The target is a DUF1850 domain-containing protein from Nocardiopsis, and the sequence shown may be a single domain of it. Its site is built from strands and loops, which present hydrophobic side chains, charged groups and exposed backbone. The binder is a 64-residue minibinder with three helices and a long loop after the first.

Target: MATVPALRVIDDGTVIGHLPLAEGETLTVAYVHSIDGLPIEEDLTVRDGRLVAESTRSVQYGAGMGQIPGEGEARADGEWWVVDAMDRDVGAEMVLRPGSAAVDHRLRTSDAEVRLSPCLTAHRVVVAPVRVSTLQSLLGRAPRPEC

Starting binder: MSKAREVYEDFKASLIGNPPEPDPDKYGFDLDDPEDLRLWRELLKLFFGEEMAERIVEEALRAR

Backbone model:
């Protein structure tokens, strides 16, 4: 049967929606760093049912998940400090505990942006690559956290 | 597993975009519980380094 890739978003064990994400397309986790207050974006792809962190970018040098020595290729890009080509296996799911409104955690794809903060602050949010039927994709809903 | 241990393990497992805010109450850490305090300190060290982690812990304890 025809299936399409998507990201299932689960809030404390309850599925709250799906984000379409084609193979090779990018999921961006965007937020404001909890200590320095500056924007950070981190890009992931899905390969073989697993999330792979590919790049991170921040306004301040050395912020974000790309700080592991030897991992990725660092460069300046305008006001951003970028680490690319990280190729870091995250696994079959990613667990986030979103920050408050000030952190403003968001999940972004080419088609949608979902704000996790503030409604899901500190909740155990799981993002998992899945395949869903074409019908489920057409009828499915993107996550819409409300509080 | 305690709530604090679960939260600690979730942050530790997530190397992406997920540093904790420096407020243990948001995550259910009870700093009067020695194990919660130990886990909170270790969590902050993972994301912010030892010096910053100790500063944050000291401020949290002082505010009580």
């Amino acid at each position: 049967m025809a299936t399409v890739p998507a990201l299932r978003v689960i809030d404390d064990g309850t599925v709250i929606g799906h984000l379409p994400l084609a193979e090779g397309e990018t999921l961006t986790v965007a937020y404001v760093h909890s200590i320095d207050g500056l924007p950070i974006e981190e890009d992931l792809t899905v390969r073989d049912g697993r999330l792979v962190a590919e790049s991170t970018r921040s306004v301040q040098y050395g912020a974000g998940m790309g700080q592991i020595p030897g991992e990725g290729e660092a460069r300046a890009d305008g006001e951003w400090w970028v680490v690319d080509a990280m190729d870091r296996d995250v696994g079959a799911e990613m667990v986030l505990r979103p920050g408050s409104a000030a952190v403003d955690h968001r999940l972004r794809t080419s088609d949608a942006e979902v704000r996790l903060s503030p409604c899901l602050t500190a909740h155990r949010v799981v993002v998992a690559p899945v395949r869903v039927s074409t019908l489920q994709s057409l009828l499915g809903r993107a996550p819409r956290p409300e509080c | 597993m305690s709530k604090a241990r679960e939260v600690y393990e979730d942050f530790k497992a997530s190397l992406i975009g997920n540093p904790p805010e420096p407020d243990p109450d948001k995550y259910g850490f009870d700093l009067d519980d020695p194990e919660d305090l130990r886990l909170w300190r270790e969590l902050l060290k993972l994301f912010f380094g030892e010096e910053m982690a100790e500063r944050i812990v000291e401020e949290a304890l002082r505010a009580r």

Nothing here was measured: both the structures and the effects on binding are computed predictions. Each mutant is made from the current lead, initially the starting binder, and compared with it. Substitutions are always in the binder.

## Mutant 1: positions 10, 11 and 56

D10->H, F11->Y and I56->V together are predicted to weaken binding greatly. In the lead's first helix, D10 forms salt bridges with target R97 and R124, while F11 rests against R97. I56, in the third helix, only grazes target I35. The mutant has no reliable pose. Losing the negative charge beside the arginines is a plausible cause, though the substitutions cannot be separated.

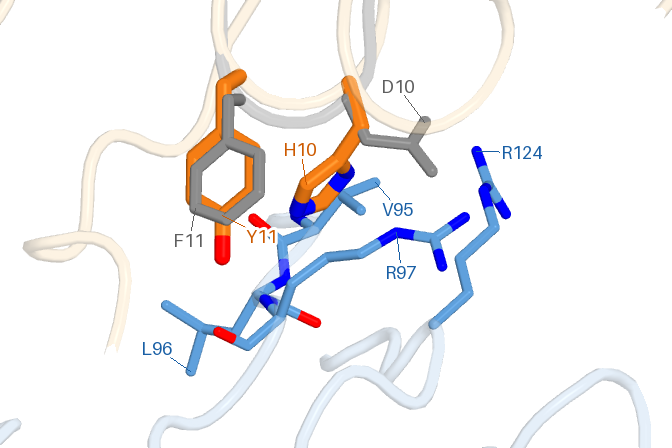
D10->H and F11->Y are laid onto the earlier pose near target V95, R97 and R124, with old side chains gray, new ones orange and target residues blue. Throughout, dashed lines are the polar contacts of just the one model drawn; the description keeps to bonds found in a majority of the models.

## Mutant 2: positions 10, 16 and 21

Combining D10->E, I16->S and E21->G gives a far poorer predicted binder, with no dependable placement on the target. Position 10 keeps its charge but grows longer. In the loop, serine replaces an isoleucine nestled among target E42, L44, M65, V90 and M94, and glycine removes a side chain that hydrogen bonds to target S100. Any of these could contribute.

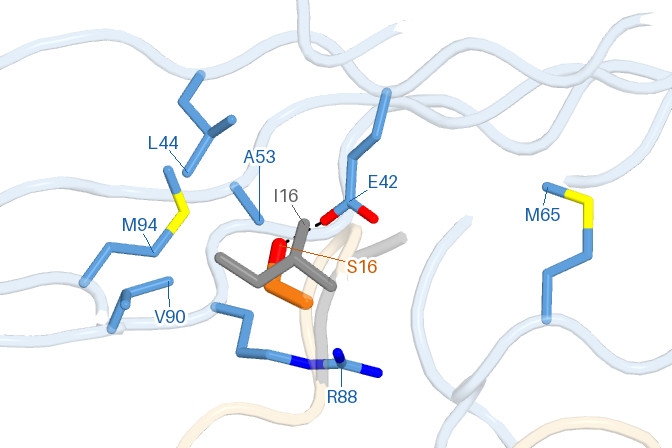
I16->S is shown with target E42, L44, M65, V90 and M94.

## Mutant 3: position 16

I16->A alone is strongly disfavored by the calculation. Alanine is still nonpolar, but its methyl group probably cannot fill the space that isoleucine occupies against target L44, M65, V90 and M94. This trimming is enough to leave the binding mode uncertain, which suggests that I16 serves as a hydrophobic anchor.

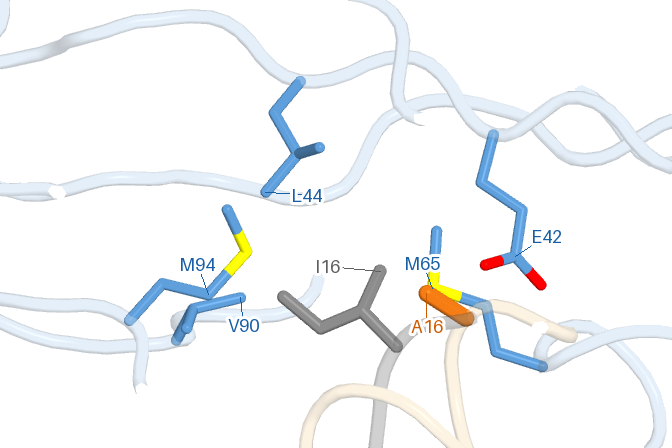
I16->A is laid onto the earlier pose beside target E42, L44, M65, V90 and M94.

## Mutant 4: positions 15, 18 and 21

The loop substitutions L15->V, N18->S and E21->L are expected to hurt. Position 15 is peripheral with either residue. Binder N18 hydrogen bonds to the backbone of target R97, whereas serine lies against target Y31, and leucine cannot reproduce the bonds from E21 to target S100. Binder P20 also loses its backbone bond to target S34. A new bond from binder Y27 to the backbone of target P98 apparently does not compensate.

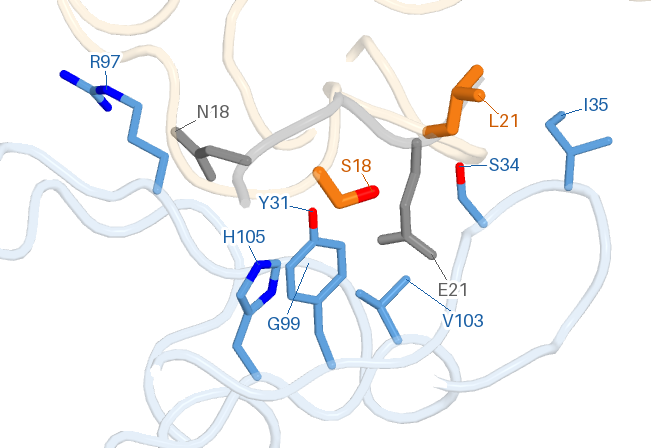
N18->S and E21->L appear with target Y31, S34, I35, R97 and V103.

## Mutant 5: positions 6, 16 and 20

With E6->I, I16->V and P20->A, predicted binding falls sharply. The binder adopts a different pose: V16 makes a backbone hydrogen bond to target H33, and A20 pairs with the backbone of target R97 instead of S34. Position 6 loses its glancing contact with R97. A smaller anchor and a loop freed from proline's constraint could both encourage this rearrangement.

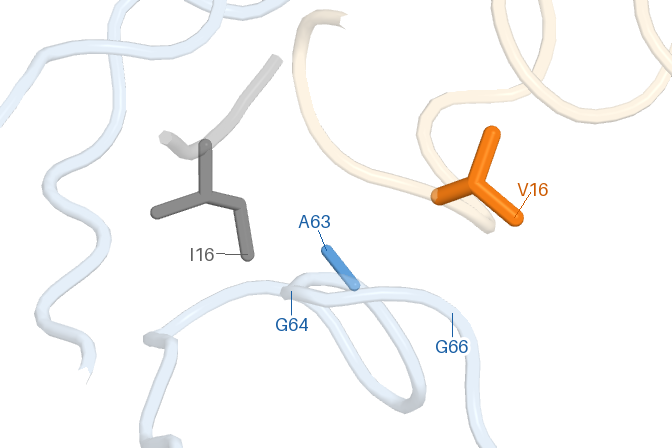
I16->V is shown near target A63, G64 and G66, with the old binder laid onto the new pose.

## Mutant 6: positions 14, 21 and 26

S14->N, E21->D and K26->L are predicted to strengthen binding. N14 preserves serine's hydrogen bond to the backbone of target V95. The shorter D21 keeps the bonds to target S100 and sits against G99. L26 settles on target T121, where lysine only skimmed the nearby surface, and binder I16 gains contact with target A53. Closer packing with the polar bonds intact may explain the gain, although no single substitution can be credited. All three pass into the new lead.

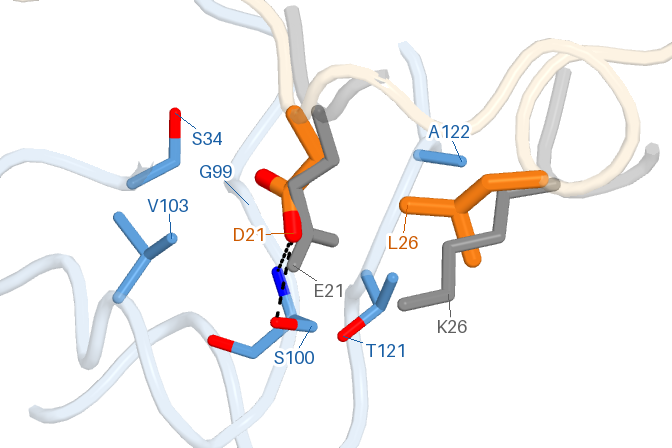
E21->D and K26->L are drawn with target G99, S100, T121 and A122.

## Mutant 7: positions 10, 21 and 27

The calculation heavily disfavors D10->Q, D21->H and Y27->R, and yields no trustworthy pose. Glutamine can hydrogen bond but cannot form salt bridges with target R97 and R124. Histidine replaces the carboxylate bound to target S100, and arginine replaces a ring lying on target A122. The combined shift toward positive charge probably suits this arginine-bearing surface poorly.

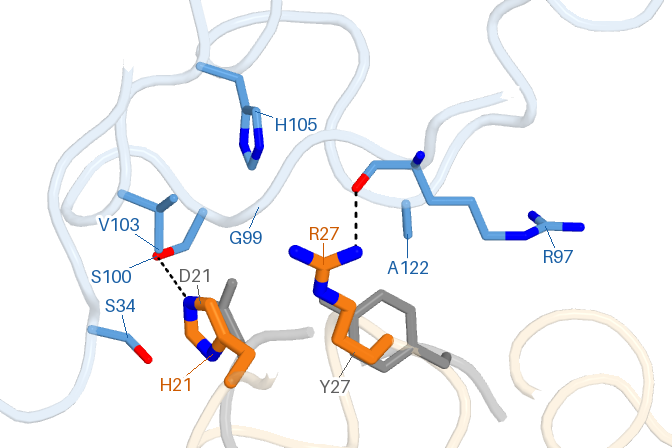
D21->H and Y27->R are shown with target R97, G99, S100 and A122.

## Mutant 8: position 19

P19->A makes a poorer predicted binder. Alanine touches target Y31 just as proline does, and the only contact lost is between binder D21 and target G99. The contacts say little about the cause, but alanine may loosen the loop while offering no new interaction in return.

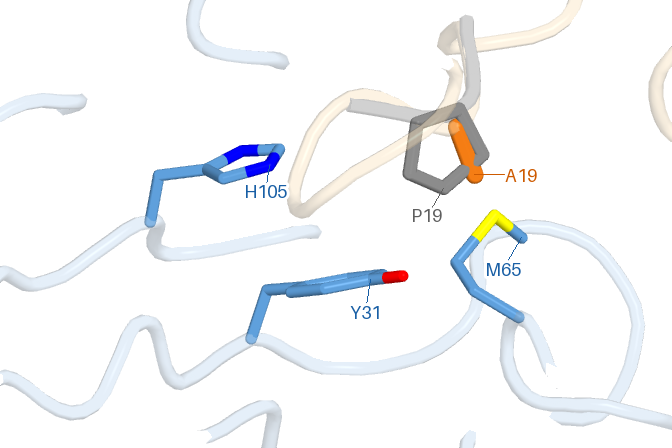
P19->A is shown beside target Y31, M65 and H105.

## Mutant 9: positions 3, 10 and 15

K3->L, D10->G and L15->H are expected to hurt badly, leaving no well-defined pose. Leucine removes a positive charge close to target R97, which in principle should relieve repulsion, and L15 has no steady contact to lose. Suspicion therefore falls on glycine, which deletes the salt bridges to target R97 and R124 and tends to destabilize helices.

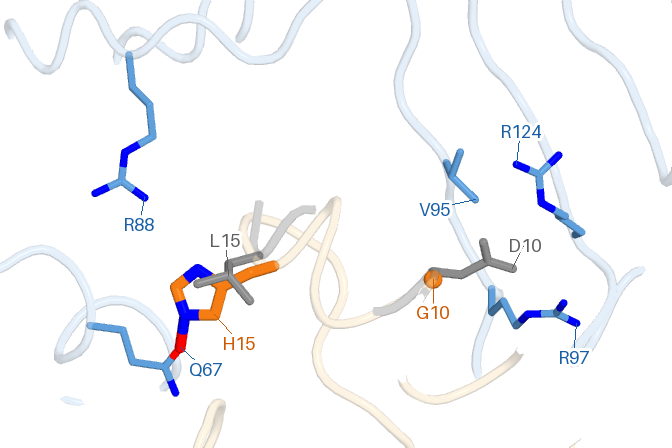
D10->G and L15->H appear with target R88, V95, R97 and R124.

## Mutant 10: position 52

M52->Y, in the third helix, is predicted to weaken binding. Both side chains lie against target I35, so the larger, stiffer ring finds no additional partner. Binder D21 slips away from target G99, but the contacts offer no clear explanation for the decline.

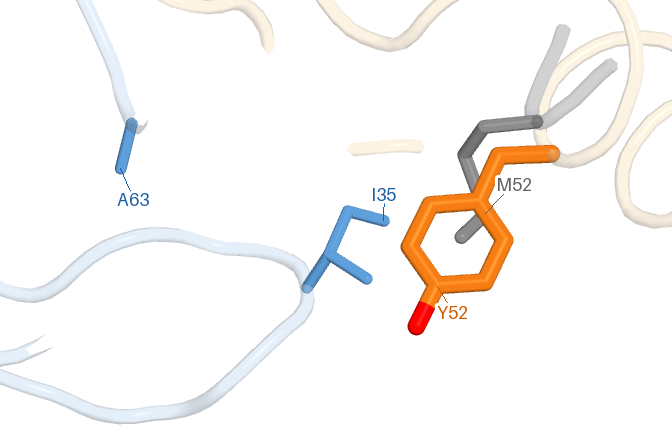
M52->Y is drawn with target I35 and A63.

## Mutant 11: positions 18, 22 and 48

N18->V, P22->L and F48->N leave predicted binding about the same. Valine gives up the hydrogen bond to the backbone of target R97, L22 makes no steady contact, and N48, in the second helix, leaves target H33 and I35. The pose shifts, bringing binder N14 against target R88 and V90, and binder L15 against target I68. These gains may offset the losses, and the lead is unchanged.

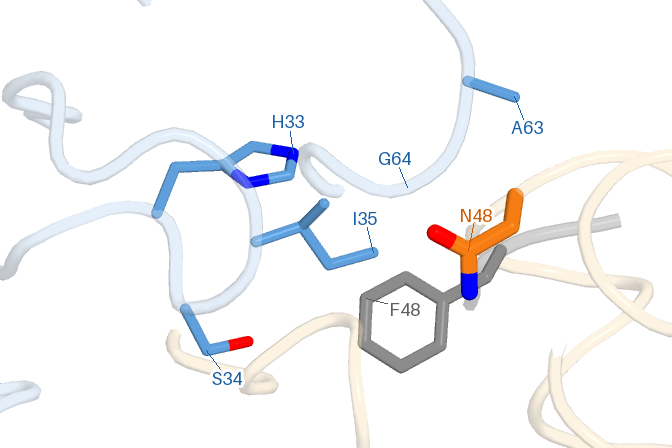
F48->N is shown with target H33, I35 and G64.

## Mutant 12: position 19

P19->D is favored by the calculation. Where proline only meets target Y31, aspartate also contacts H33 and S34, and hydrogen bonds to both the backbone and the side chain of S34. A short carboxylate is well suited to accepting such bonds from an NH and a neighboring hydroxyl. They seem to outweigh the loss of binder D21's contacts with target G99 and the S100 backbone. This mutant becomes the current lead.

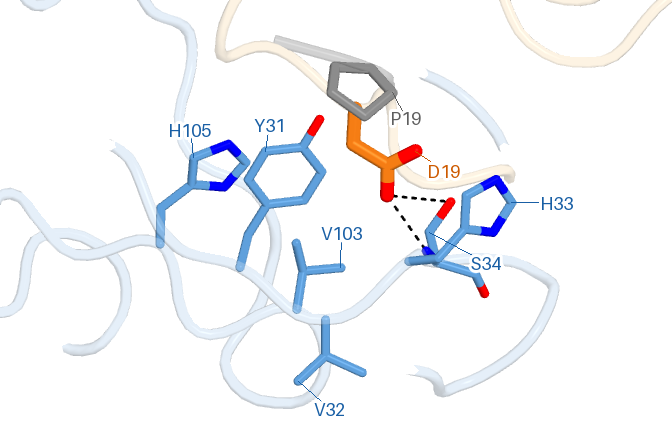
P19->D is shown with target Y31, H33 and S34.

## Mutant 13: position 10

On its own, D10->E is predicted to weaken binding severely. Glutamate retains the salt bridges to target R97 and R124, yet it no longer nestles against R97, and binder N14 loses its hydrogen bond to the backbone of target V95. The extra methylene may push the helix out of position. Charge alone is apparently insufficient here, and length matters too.

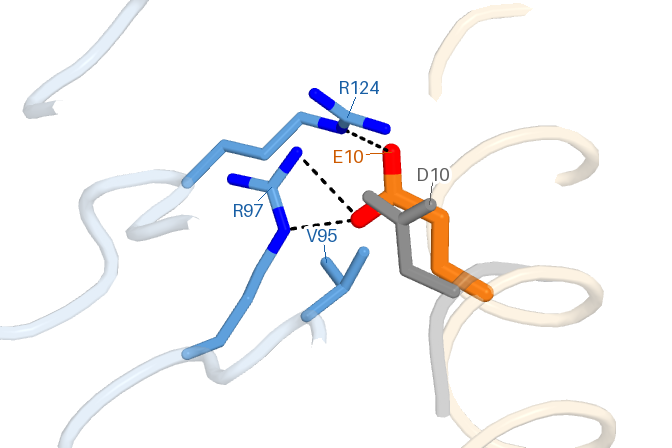
D10->E appears with target V95, R97 and R124.

## Mutant 14: positions 11, 19 and 22

F11->Y, D19->L and P22->K produce a much poorer predicted binder. Tyrosine adds a hydrogen bond to the backbone of target R97, and lysine keeps proline's contact with target I35. Leucine covers target Y31, H33 and S34 as aspartate does, but cannot hydrogen bond through its side chain. Leaving the polar groups of S34 without that partner is a likely cost, though it is not tested alone.

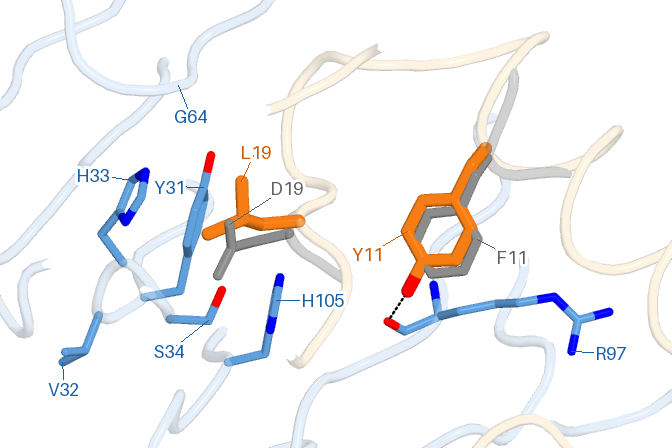
D19->L and F11->Y are drawn with target Y31, H33, S34 and R97.

## Mutant 15: positions 6, 18 and 21

A large penalty is expected from E6->Y, N18->W and D21->F, and no convincing pose emerges. E6 is marginal, but N18 hydrogen bonds to the backbone of target V95 and R97, and D21 to target S100. Since valine is tolerated at position 18 in mutant 11, aromatic bulk or the loss of D21 may matter more than the missing amide.

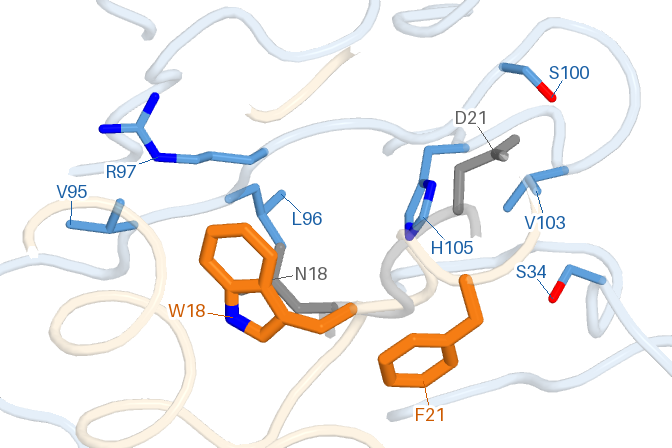
N18->W and D21->F are shown with target V95, L96, R97 and S100.

## Mutant 16: position 17

G17->Y is predicted to make little difference. The backbone hydrogen bonds to target E42 and H105 survive, and the ring reaches target V29, L44, V90 and M94. Meanwhile binder I16 loses contact with target L44 and A53. The neighbors seem to compete for one hydrophobic patch, and the lead keeps its glycine.

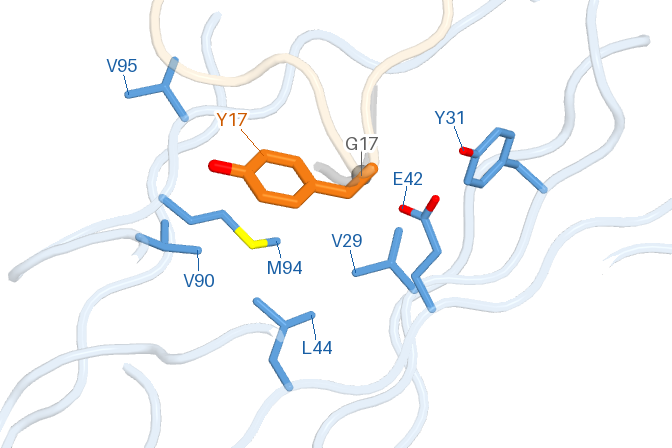
G17->Y is shown among target V29, E42, L44, V90 and M94.

## Mutant 17: positions 14, 19 and 26

N14->S, D19->P and L26->I are strongly disfavored by the calculation. The first two restore starting residues. Serine here fails to bond to the backbone of target V95, and proline forfeits the bonds to target S34. Isoleucine only brushes target T121, and binder N18 also loses its bond to V95. The loop appears to loosen at several points at once.

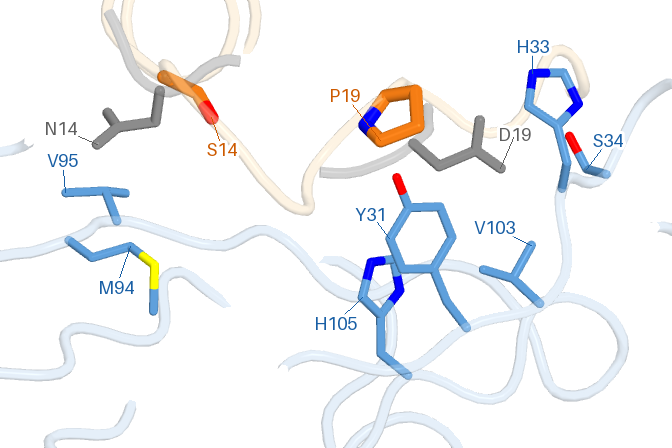
D19->P and N14->S appear with target Y31, H33, S34 and V95.

## Mutant 18: positions 3, 40 and 48

K3->R, W40->F and F48->Q are expected to help. Positions 3 and 40, in the first and second helices, make no steady target contact before or after. Q48 stays against target I35 but lacks phenylalanine's contact with H33. Other contacts also disappear, including the bond from binder D21 to target S100. The interface does not account for the gain, which might arise within the binder's own fold. The lead takes on all three substitutions.

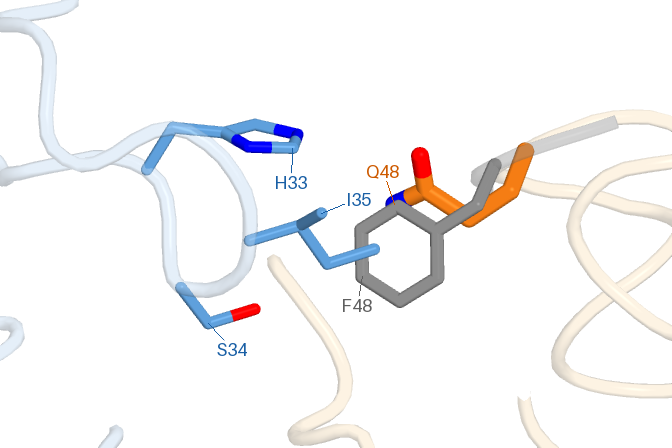
F48->Q is drawn with target H33, S34 and I35.

## Mutant 19: position 17

The calculation disfavors G17->N. Asparagine touches target V29 and M94 and hydrogen bonds to E42, but the binder's backbone bond to E42 is lost. Binder I16 leaves target L44, and binder I56 leaves target I35. Like tyrosine, asparagine seems to crowd the anchor, but its polar amide probably offers less hydrophobic contact in exchange.

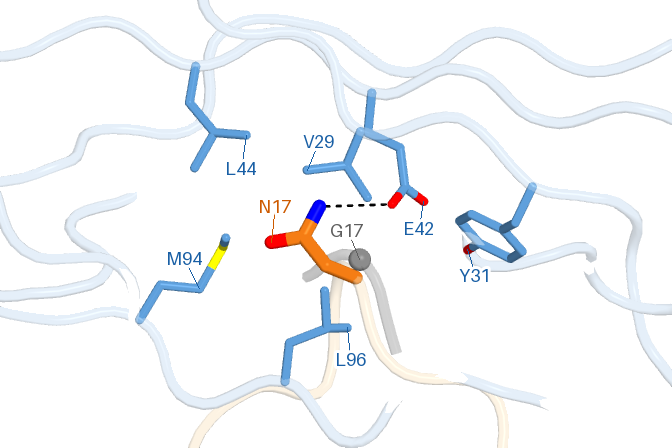
G17->N is shown with target V29, E42, L44 and M94.

## What the target asks of a binder

The best design is mutant 18, which carries K3->R, S14->N, P19->D, E21->D, K26->L, W40->F and F48->Q. It is a far better predicted binder than the starting design, and its interface is modelled with confidence.

Final binder: MSRAREVYEDFKANLIGNDPDPDPDLYGFDLDDPEDLRLFRELLKLFQGEEMAERIVEEALRAR

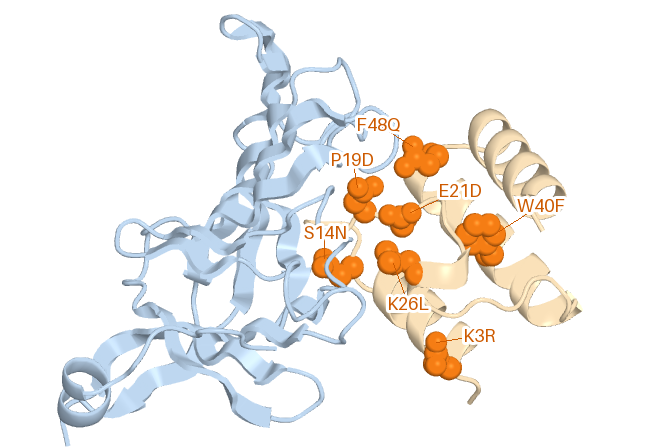
The whole final complex is shown with the target pale blue, the binder pale orange and the side chains that differ from the start as orange spheres.

The predictions favor three side chains above all, each supported by a single substitution. Binder position 10 calls for aspartate against target R97 and R124, where even glutamate fares much worse. Position 16 calls for a substantial hydrophobe, here isoleucine, in the patch around target L44. Position 19 does best with aspartate, hydrogen bonded to target S34.

Between these, the modelled loop grips the target through hydrogen bonds: binder N14 and N18 to the backbone of target V95, N18 also to that of R97, and the backbone of G17 to target E42 and H105. Glycine suffices at position 17, and tyrosine is tolerated. On less direct evidence, the calculations favor keeping binder F11 against target R97, L26 against T121, and a small acidic residue at position 21. Position 48 need not be aromatic.

The predictions argue against neutralizing or lengthening D10, shrinking I16, placing asparagine at position 17, or using a nonpolar side chain at position 19. Tyrosine at position 52 is also disfavored, and extra contacts can bring no predicted gain when they come at the expense of those already holding the loop.